# Side-chain swaps in a minibinder against a Holdemanella transcriptional regulator

The target is a BlaI/MecI/CopY family transcriptional regulator from Holdemanella.

Target sequence: MLKLYWVIIMIQLTKKERSVMDILWDSPIEMSASEIRETSNEELSIYTIQQALRHLLEIRFIEVYDIAFNNKSSTRKYKPLVSQAEYVDSFINNDTRLQLASNFVNNTDDLEELGKLQKLIEKKLRALK

Starting binder: DEEELEDLKKFLLAIFLLIGYFLSPEKDEKILREAIRIYHKIKNPKLKKEFRKIFSILKAASQ

This is the structural model for those sequences.
């Protein structure tokens, strides 16, 4: 975990790689290169997307998600290995992190989300004593 | 308003397909993928968030 965090800090994504990651981070399921292209409104060529995917695999930002049993086409699917929160976290300091958390709390009307955050804080406080 | 109506139509269609997928004993992945394709075309972030919540609930209920 700590070594992966160091790799994330040293890596800046290109605009094309950021576009691919943004699509994958927003998707509730894994996606193929063709699905990513369709979601981008075909603004990126399939070759550009596959090149981005190859590098993202190499730097371990994504992984191949293979359900070979149920996949008749054997088309590769990809899912994020690095979350969007982890990526953003690598560029910001502690004061900014606290501001973002405060902004989230102040702007959300969702009691369920607030309850989840409260439980996470309580769990962490118990662990730290 | 007309953009909002189109987003709502997409949201309802995507939810309908998603429910059909989870209720079907055969679990046809093509239906799931179509629902997700439509989901990605929704522009309203609140509707996309609601879709993700419903997806999570249905997935948990189907296990």
């Amino acid at each position: 975990m700590l070594k992966l965090y160091w790799v994330i800090i040293m890596i800046q994504l290109t605009k094309k790689e950021r576009s691919v990651m943004d699509i994958l981070w927003d998707s509730p399921i894994e996606m193929s290169a063709s699905e990513i292209r369709e979601t981008s409104n075909e603004e990126l060529s399939i070759y550009t997307i596959q090149q981005a995917l190859r590098h993202l695999l190499e730097i371990r930002f994504i992984e191949v998600y293979d359900i070979a049993f149920n996949n008749k086409s054997s088309t590769r699917k990809y899912k994020p290995l690095v979350s969007q929160a982890e990526y953003v976290d690598s560029f910001i300091n502690n004061d900014t992190r606290l501001q973002l958390a405060s902004n989230f709390v102040n702007n959300t009307d969702d009691l369920e989300e607030l309850g989840k955050l409260q439980k996470l804080i309580e769990k962490k406080l118990r662990a730290l004593k | 308003d007309e953009e909002e109506l189109e987003d709502l139509k997409k949201f309802l269609l995507a939810i309908f397909l998603l429910i059909g997928y989870f209720l079907s004993p055969e679990k046809d992945e093509k239906i799931l993928r179509e629902a997700i394709r439509i989901y990605h075309k929704i522009k309203n972030p609140k509707l996309k968030k609601e879709f993700r919540k419903i997806f999570s609930i249905l997935k948990a209920a189907s296990q």

All structures and outcomes described here are computed, and none has been measured.

## Round 1: H40R and F55I

With H40R and F55I, the binder is predicted to bind much worse than the starting design. In the original, H40 on helix 2 hydrogen-bonds to target S27 and touches M31 and T39, while F55 on helix 3 rests against target P28 and I29. The variant has no reliable placement. Burying a charge or losing an aromatic ring could each be responsible.

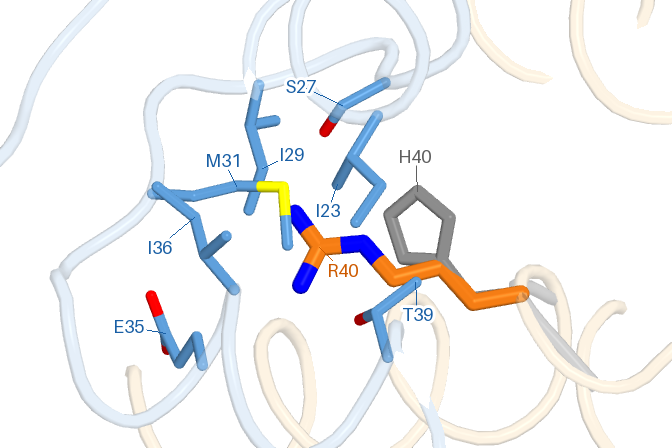
H40R overlaid on the earlier pose near target S27, M31 and T39, with the old side chain gray, the new one orange and target residues blue. In every panel, a dashed line is a polar contact in that particular model; a bond that most other predictions lack is treated as absent in the text.

## Round 2: R33Q and K48P

R33Q with K48P is predicted to bind much worse, and its position is uncertain. Binder R33 forms salt bridges with target E30 and E35, hydrogen-bonds to the E30 backbone and lies against I29 and K77. Binder K48 pairs with target D26. Both swaps remove positive charge facing acidic residues, and proline may also distort helix 3.

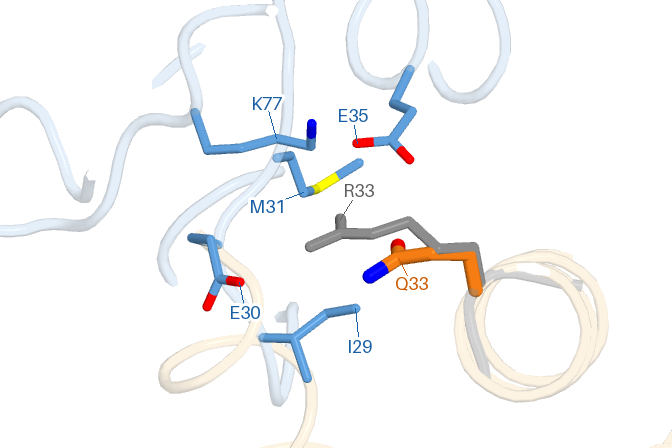
R33Q overlaid on the earlier pose near target I29, E30, E35 and K77.

## Round 3: R33L and R37I

The R33L and R37I variant is predicted to bind much worse, with no dependable docking. Binder R37, one helical turn from R33, normally leans on target E38 and forms a salt bridge with it. Leucine and isoleucine cannot pair with carboxylates, which probably leaves target E30, E35 and E38 without partners.

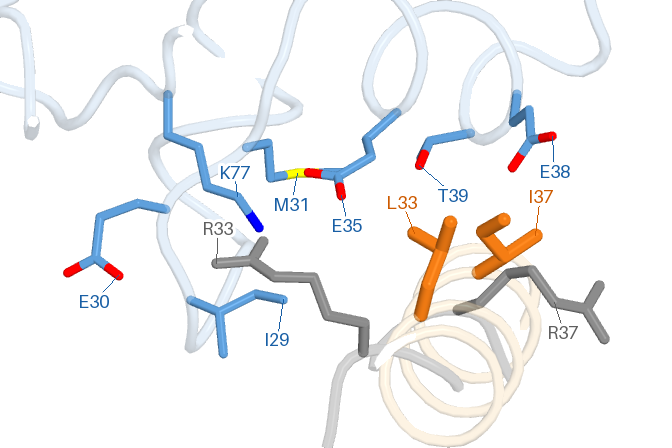
R33L and R37I near target E30, E35 and E38.

## Round 4: K30E, R33N and A60S

Together, K30E, R33N and A60S are predicted to bind much worse. Binder K30 and A60 have no lasting target contact, so suspicion falls on R33N, as asparagine lacks the reach and charge to bridge target E30 and E35. The complex is too uncertain to confirm this.

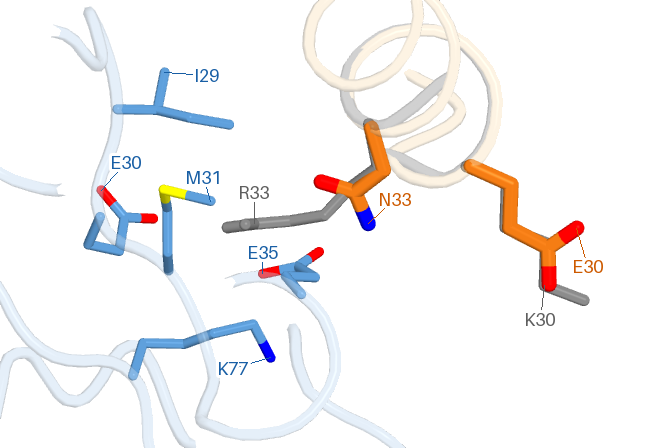
R33N and K30E overlaid on the earlier pose near target E30, E35 and K77.

## Round 5: R33M and Y39L

Combining R33M and Y39L gives a design predicted to bind much worse, again without a settled pose. Methionine is long but uncharged. Binder Y39, on helix 2, hydrogen-bonds to both the side chain and backbone of target D26 and touches P28, and leucine has no hydroxyl to continue that bonding. Either loss could matter.

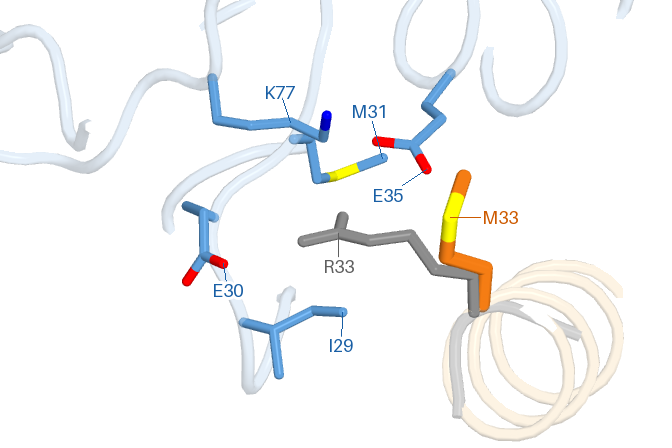
R33M overlaid on the earlier pose near target I29, E30 and E35.

## Round 6: Y39L, H40Y and F55H

A binder carrying Y39L, H40Y and F55H is predicted to bind much worse and cannot be placed with confidence. The swaps remove a hydroxyl from beside target D26, put a larger ring by S27 and M31, and make the partner of P28 and I29 more polar. Their effects cannot be separated, and the starting design remains the current lead.

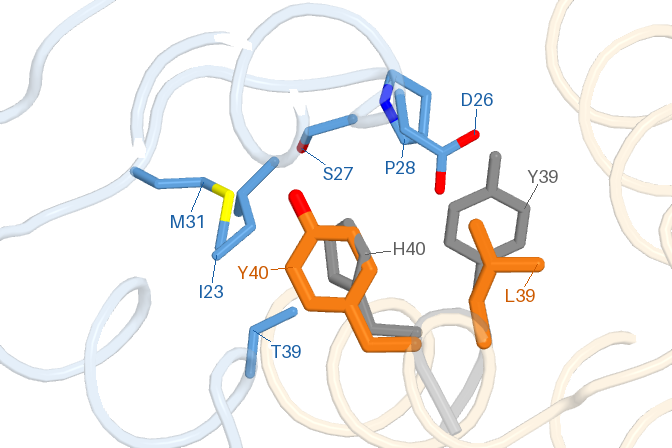
H40Y and Y39L overlaid on the earlier pose near target D26, S27, P28 and M31.

## Round 7: H40M

H40M alone is predicted to bind better and becomes the current lead. Methionine gives up the hydrogen bond to target S27 and the contact with M31, but still touches S27 and T39 and now reaches I23 and D26. A flexible, nonpolar chain seems to fit here better than a ring. Binder R52 also trades its salt bridge with target D26 for a hydrogen bond to that residue's backbone and contact with P28.

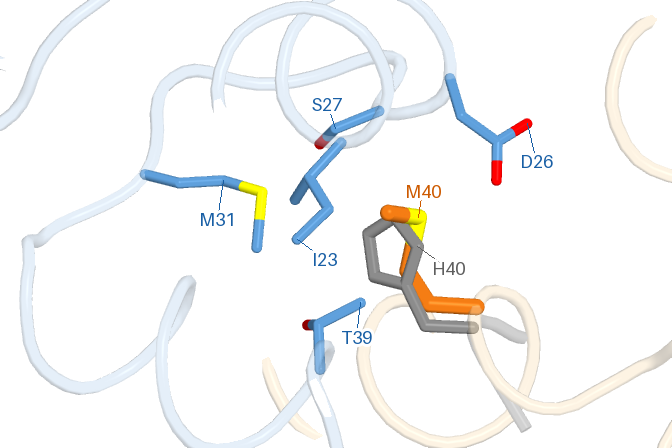
H40M among target I23, D26, S27, M31 and T39.

## Round 8: Y39N and R52V

Against the new lead, Y39N with R52V is predicted to bind much worse, leaving no credible pose. Binder Y39 and R52 both hydrogen-bond to the target's D26 backbone and press against P28. Their shorter replacements probably cannot reach as far, and valine's side chain cannot hydrogen-bond.

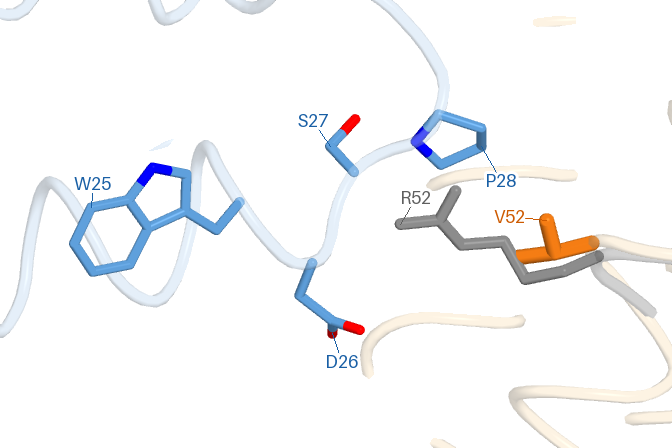
R52V overlaid on the earlier pose near target W25, D26, S27 and P28.

## Round 9: I19N and N44S

With I19N and N44S, the design is predicted to bind better, and both swaps are carried forward. Binder position 19 is in helix 1, and 44 is in the loop between helices 2 and 3. Neither holds a target contact before or after, so the contacts do not explain the gain.

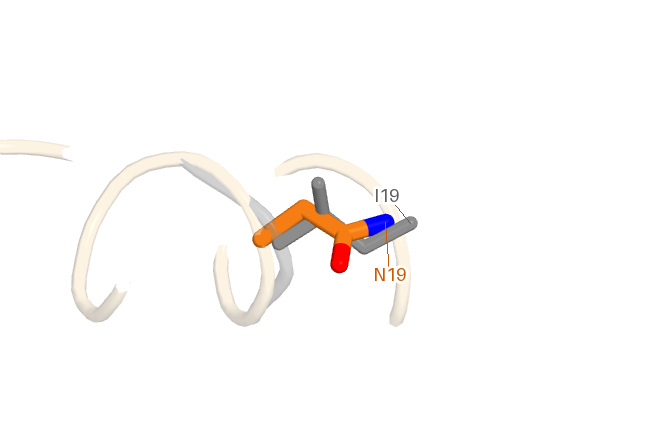
I19N, with no target residue close enough to draw.

## Round 10: L8R and L13K

The pair L8R and L13K is predicted to bind better and joins the current lead. Both helix 1 positions stay clear of the interface. Added positive charge might complement the acidic target site from a distance, but no contact demonstrates this.

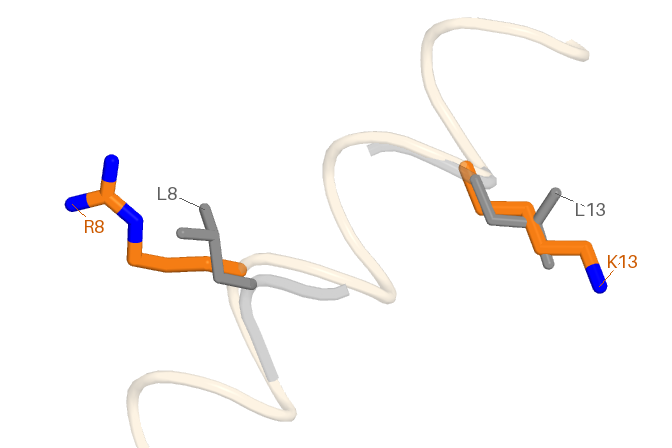
L8R and L13K, with no target residue within drawing range.

## Round 11: K49R and F55R

K49R plus F55R is predicted to bind much worse, and the docking becomes unreliable. Binder K49, on helix 3, forms salt bridges with target D110 and E113, which arginine could in principle keep. F55R is the likelier cause, since it puts a charge against the target's nonpolar P28 and I29.

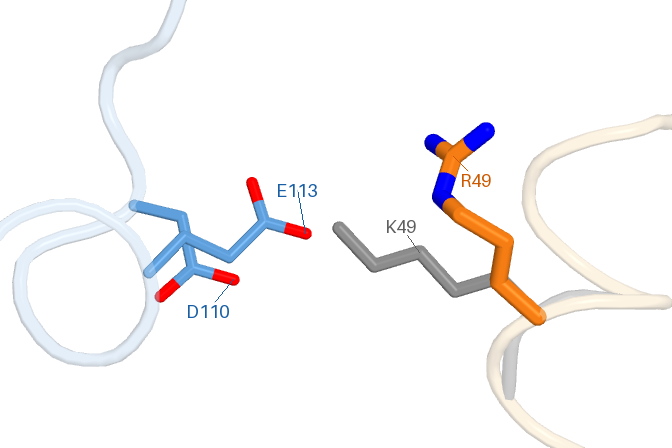
K49R overlaid on the earlier pose near target D110 and E113.

## Round 12: S56D

S56D is predicted to bind about as well as the current lead and is not kept. Neither serine nor aspartate at this helix 3 position engages the target steadily.

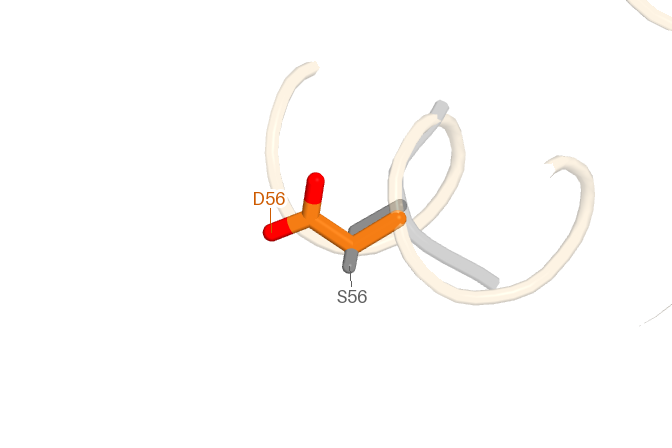
S56D, with no target residue near enough to show.

## Round 13: R52Y

The single swap R52Y is predicted to bind worse. Tyrosine still touches target P28, but hydrogen-bonds to the backbone of S27 in place of D26. The shifted bond apparently does not make up for losing arginine's original bond or its charge.

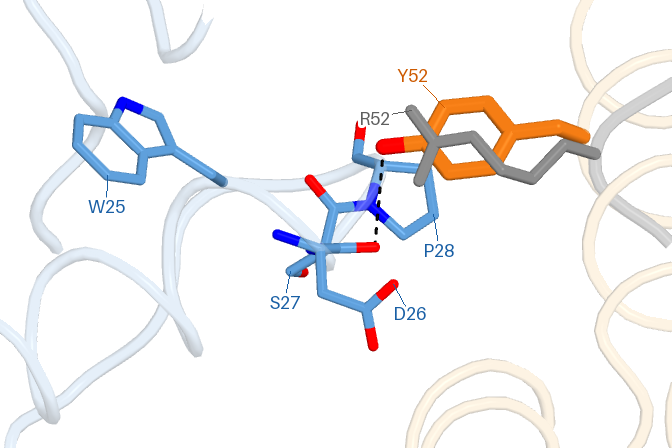
R52Y beside target W25, D26, S27 and P28.

## Round 14: R52M

With R52M, the binder is also predicted to bind worse, so R52 stays. Methionine keeps the contact with target P28 but makes no hydrogen bond. Binder K53 loses its salt bridge with target E112, and binder F55 no longer touches target I29. Together with R52Y, this suggests that covering P28 is not enough.

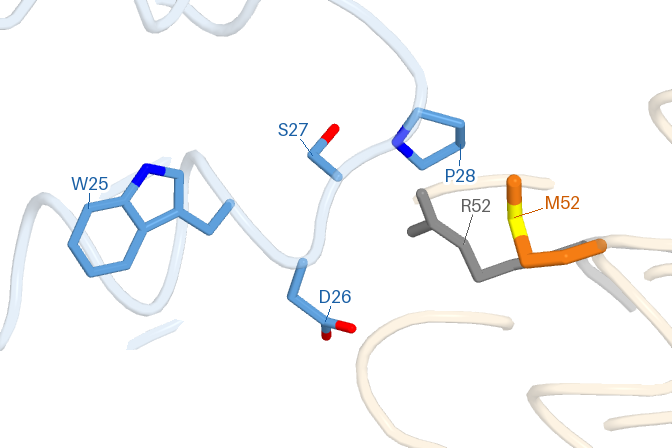
R52M beside target W25, D26, S27 and P28.

## Round 15: D1S, E26K and I36V

The combination of D1S, E26K and I36V is predicted to bind better and becomes the current lead. On helix 2, valine keeps isoleucine's contacts with target P28 and I29, while binder Y39 gains packing against target D26. Binder loop positions 1 and 26 stay off the interface but raise the net charge. Either a closer fit or electrostatics could contribute, and no swap is tested alone.

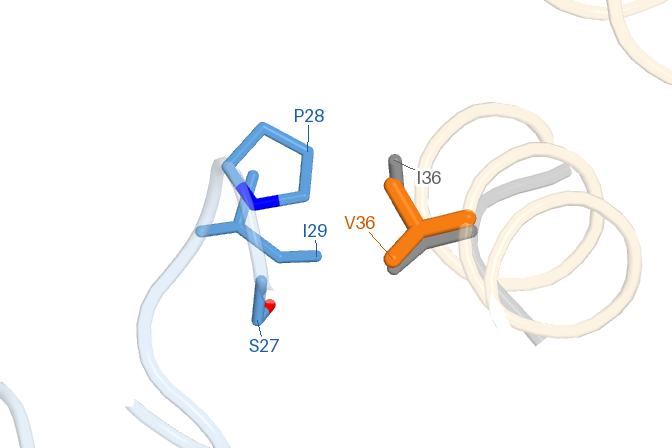
I36V next to target S27, P28 and I29.

## Round 16: S56D

Repeated on the new lead, S56D is again predicted to bind about equally well and is set aside. The aspartate still finds no lasting partner on the target.

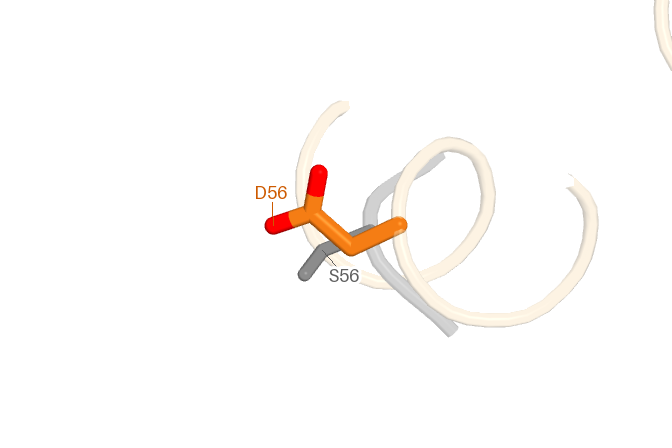
S56D, with no target residue close enough to draw.

## Round 17: L5I and E50K

L5I with E50K leaves predicted binding essentially unchanged, and neither is adopted. These positions, in binder helices 1 and 3, make no steady target contact in either form. Extra positive charge therefore does not always seem to help.

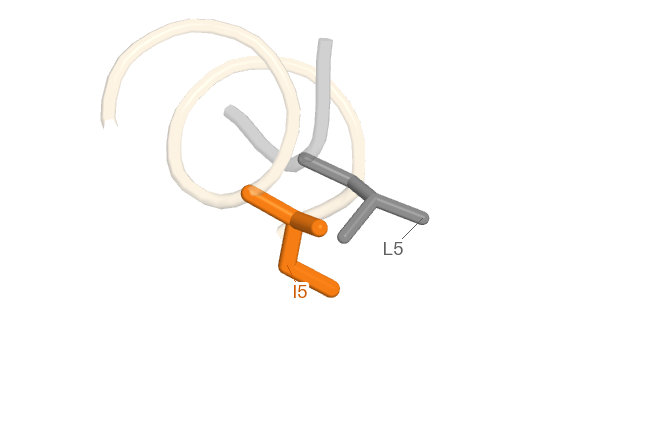
L5I, with no target residue within drawing range.

## Round 18: L5I

On its own, L5I is predicted to bind much like the current lead, which stands. The swap only moves a branch in a nonpolar side chain away from the interface.

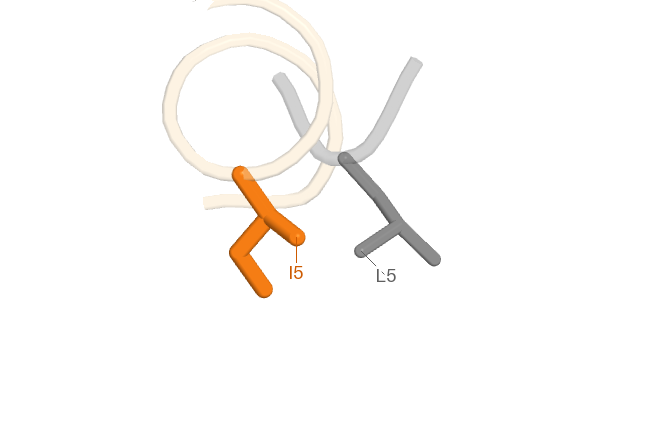
L5I, with no target residue near enough to show.

## Round 19: L12D, D28K and P45K

Introducing L12D, D28K and P45K makes no clear difference to predicted binding, and the lead is retained. The binder positions, in helix 1, a loop and the start of helix 3, all lack stable target contacts. Binder Y39 loses its packing against target D26 at no evident cost.

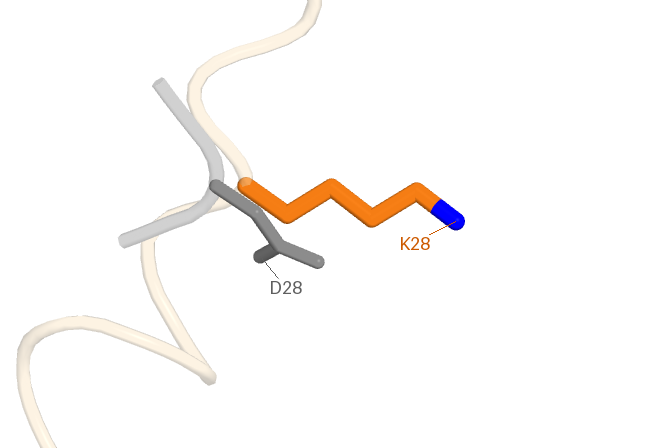
D28K, with no target residue close enough to draw.

## The final design and what the target favors

The best design is the lead from round 15, carrying D1S, L8R, L13K, I19N, E26K, I36V, H40M and N44S. It is predicted to bind much better than the start, with a confidently modelled interface.

Final binder: SEEELEDRKKFLKAIFLLNGYFLSPKKDEKILREAVRIYMKIKSPKLKKEFRKIFSILKAASQ

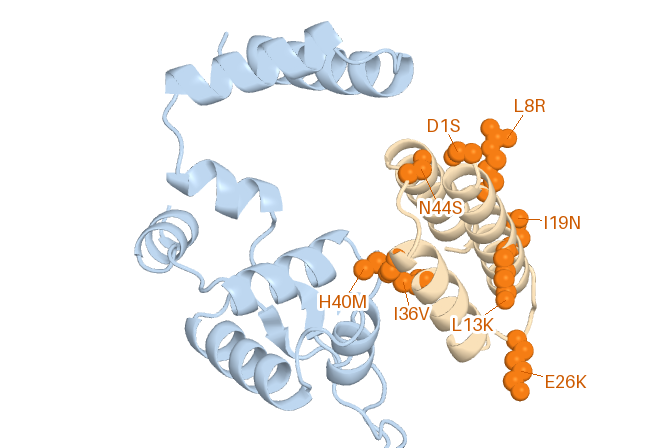
The final complex, with the target pale blue, the binder pale orange and side chains that differ from the start as orange spheres.

The predictions favor a nonpolar center surrounded by positive charge. Binder V36 and F55 cover target P28 and I29. Position 40 does best with methionine, which in the final model touches target I23, D26, S27, M31 and T39. Binder Y39 and R52 combine hydrogen bonds to target D26 with packing against P28, and arginine at 52 is preferred over tyrosine or methionine.

Around this center, the models pair long basic side chains with the target's acids: binder R33 with E30 and E35, R37 with E38, K48 with D26, K49 with D110 and E113, and K53 with E112. Away from the interface, polar or basic swaps accompany some predicted gains, while others change little.

The predictions argue against uncharged residues at binder position 33, losing the tyrosine at 39, replacing the phenylalanine at 55, and arginine or tyrosine at 40. Each of these appears only alongside other swaps, so its individual cost remains an inference.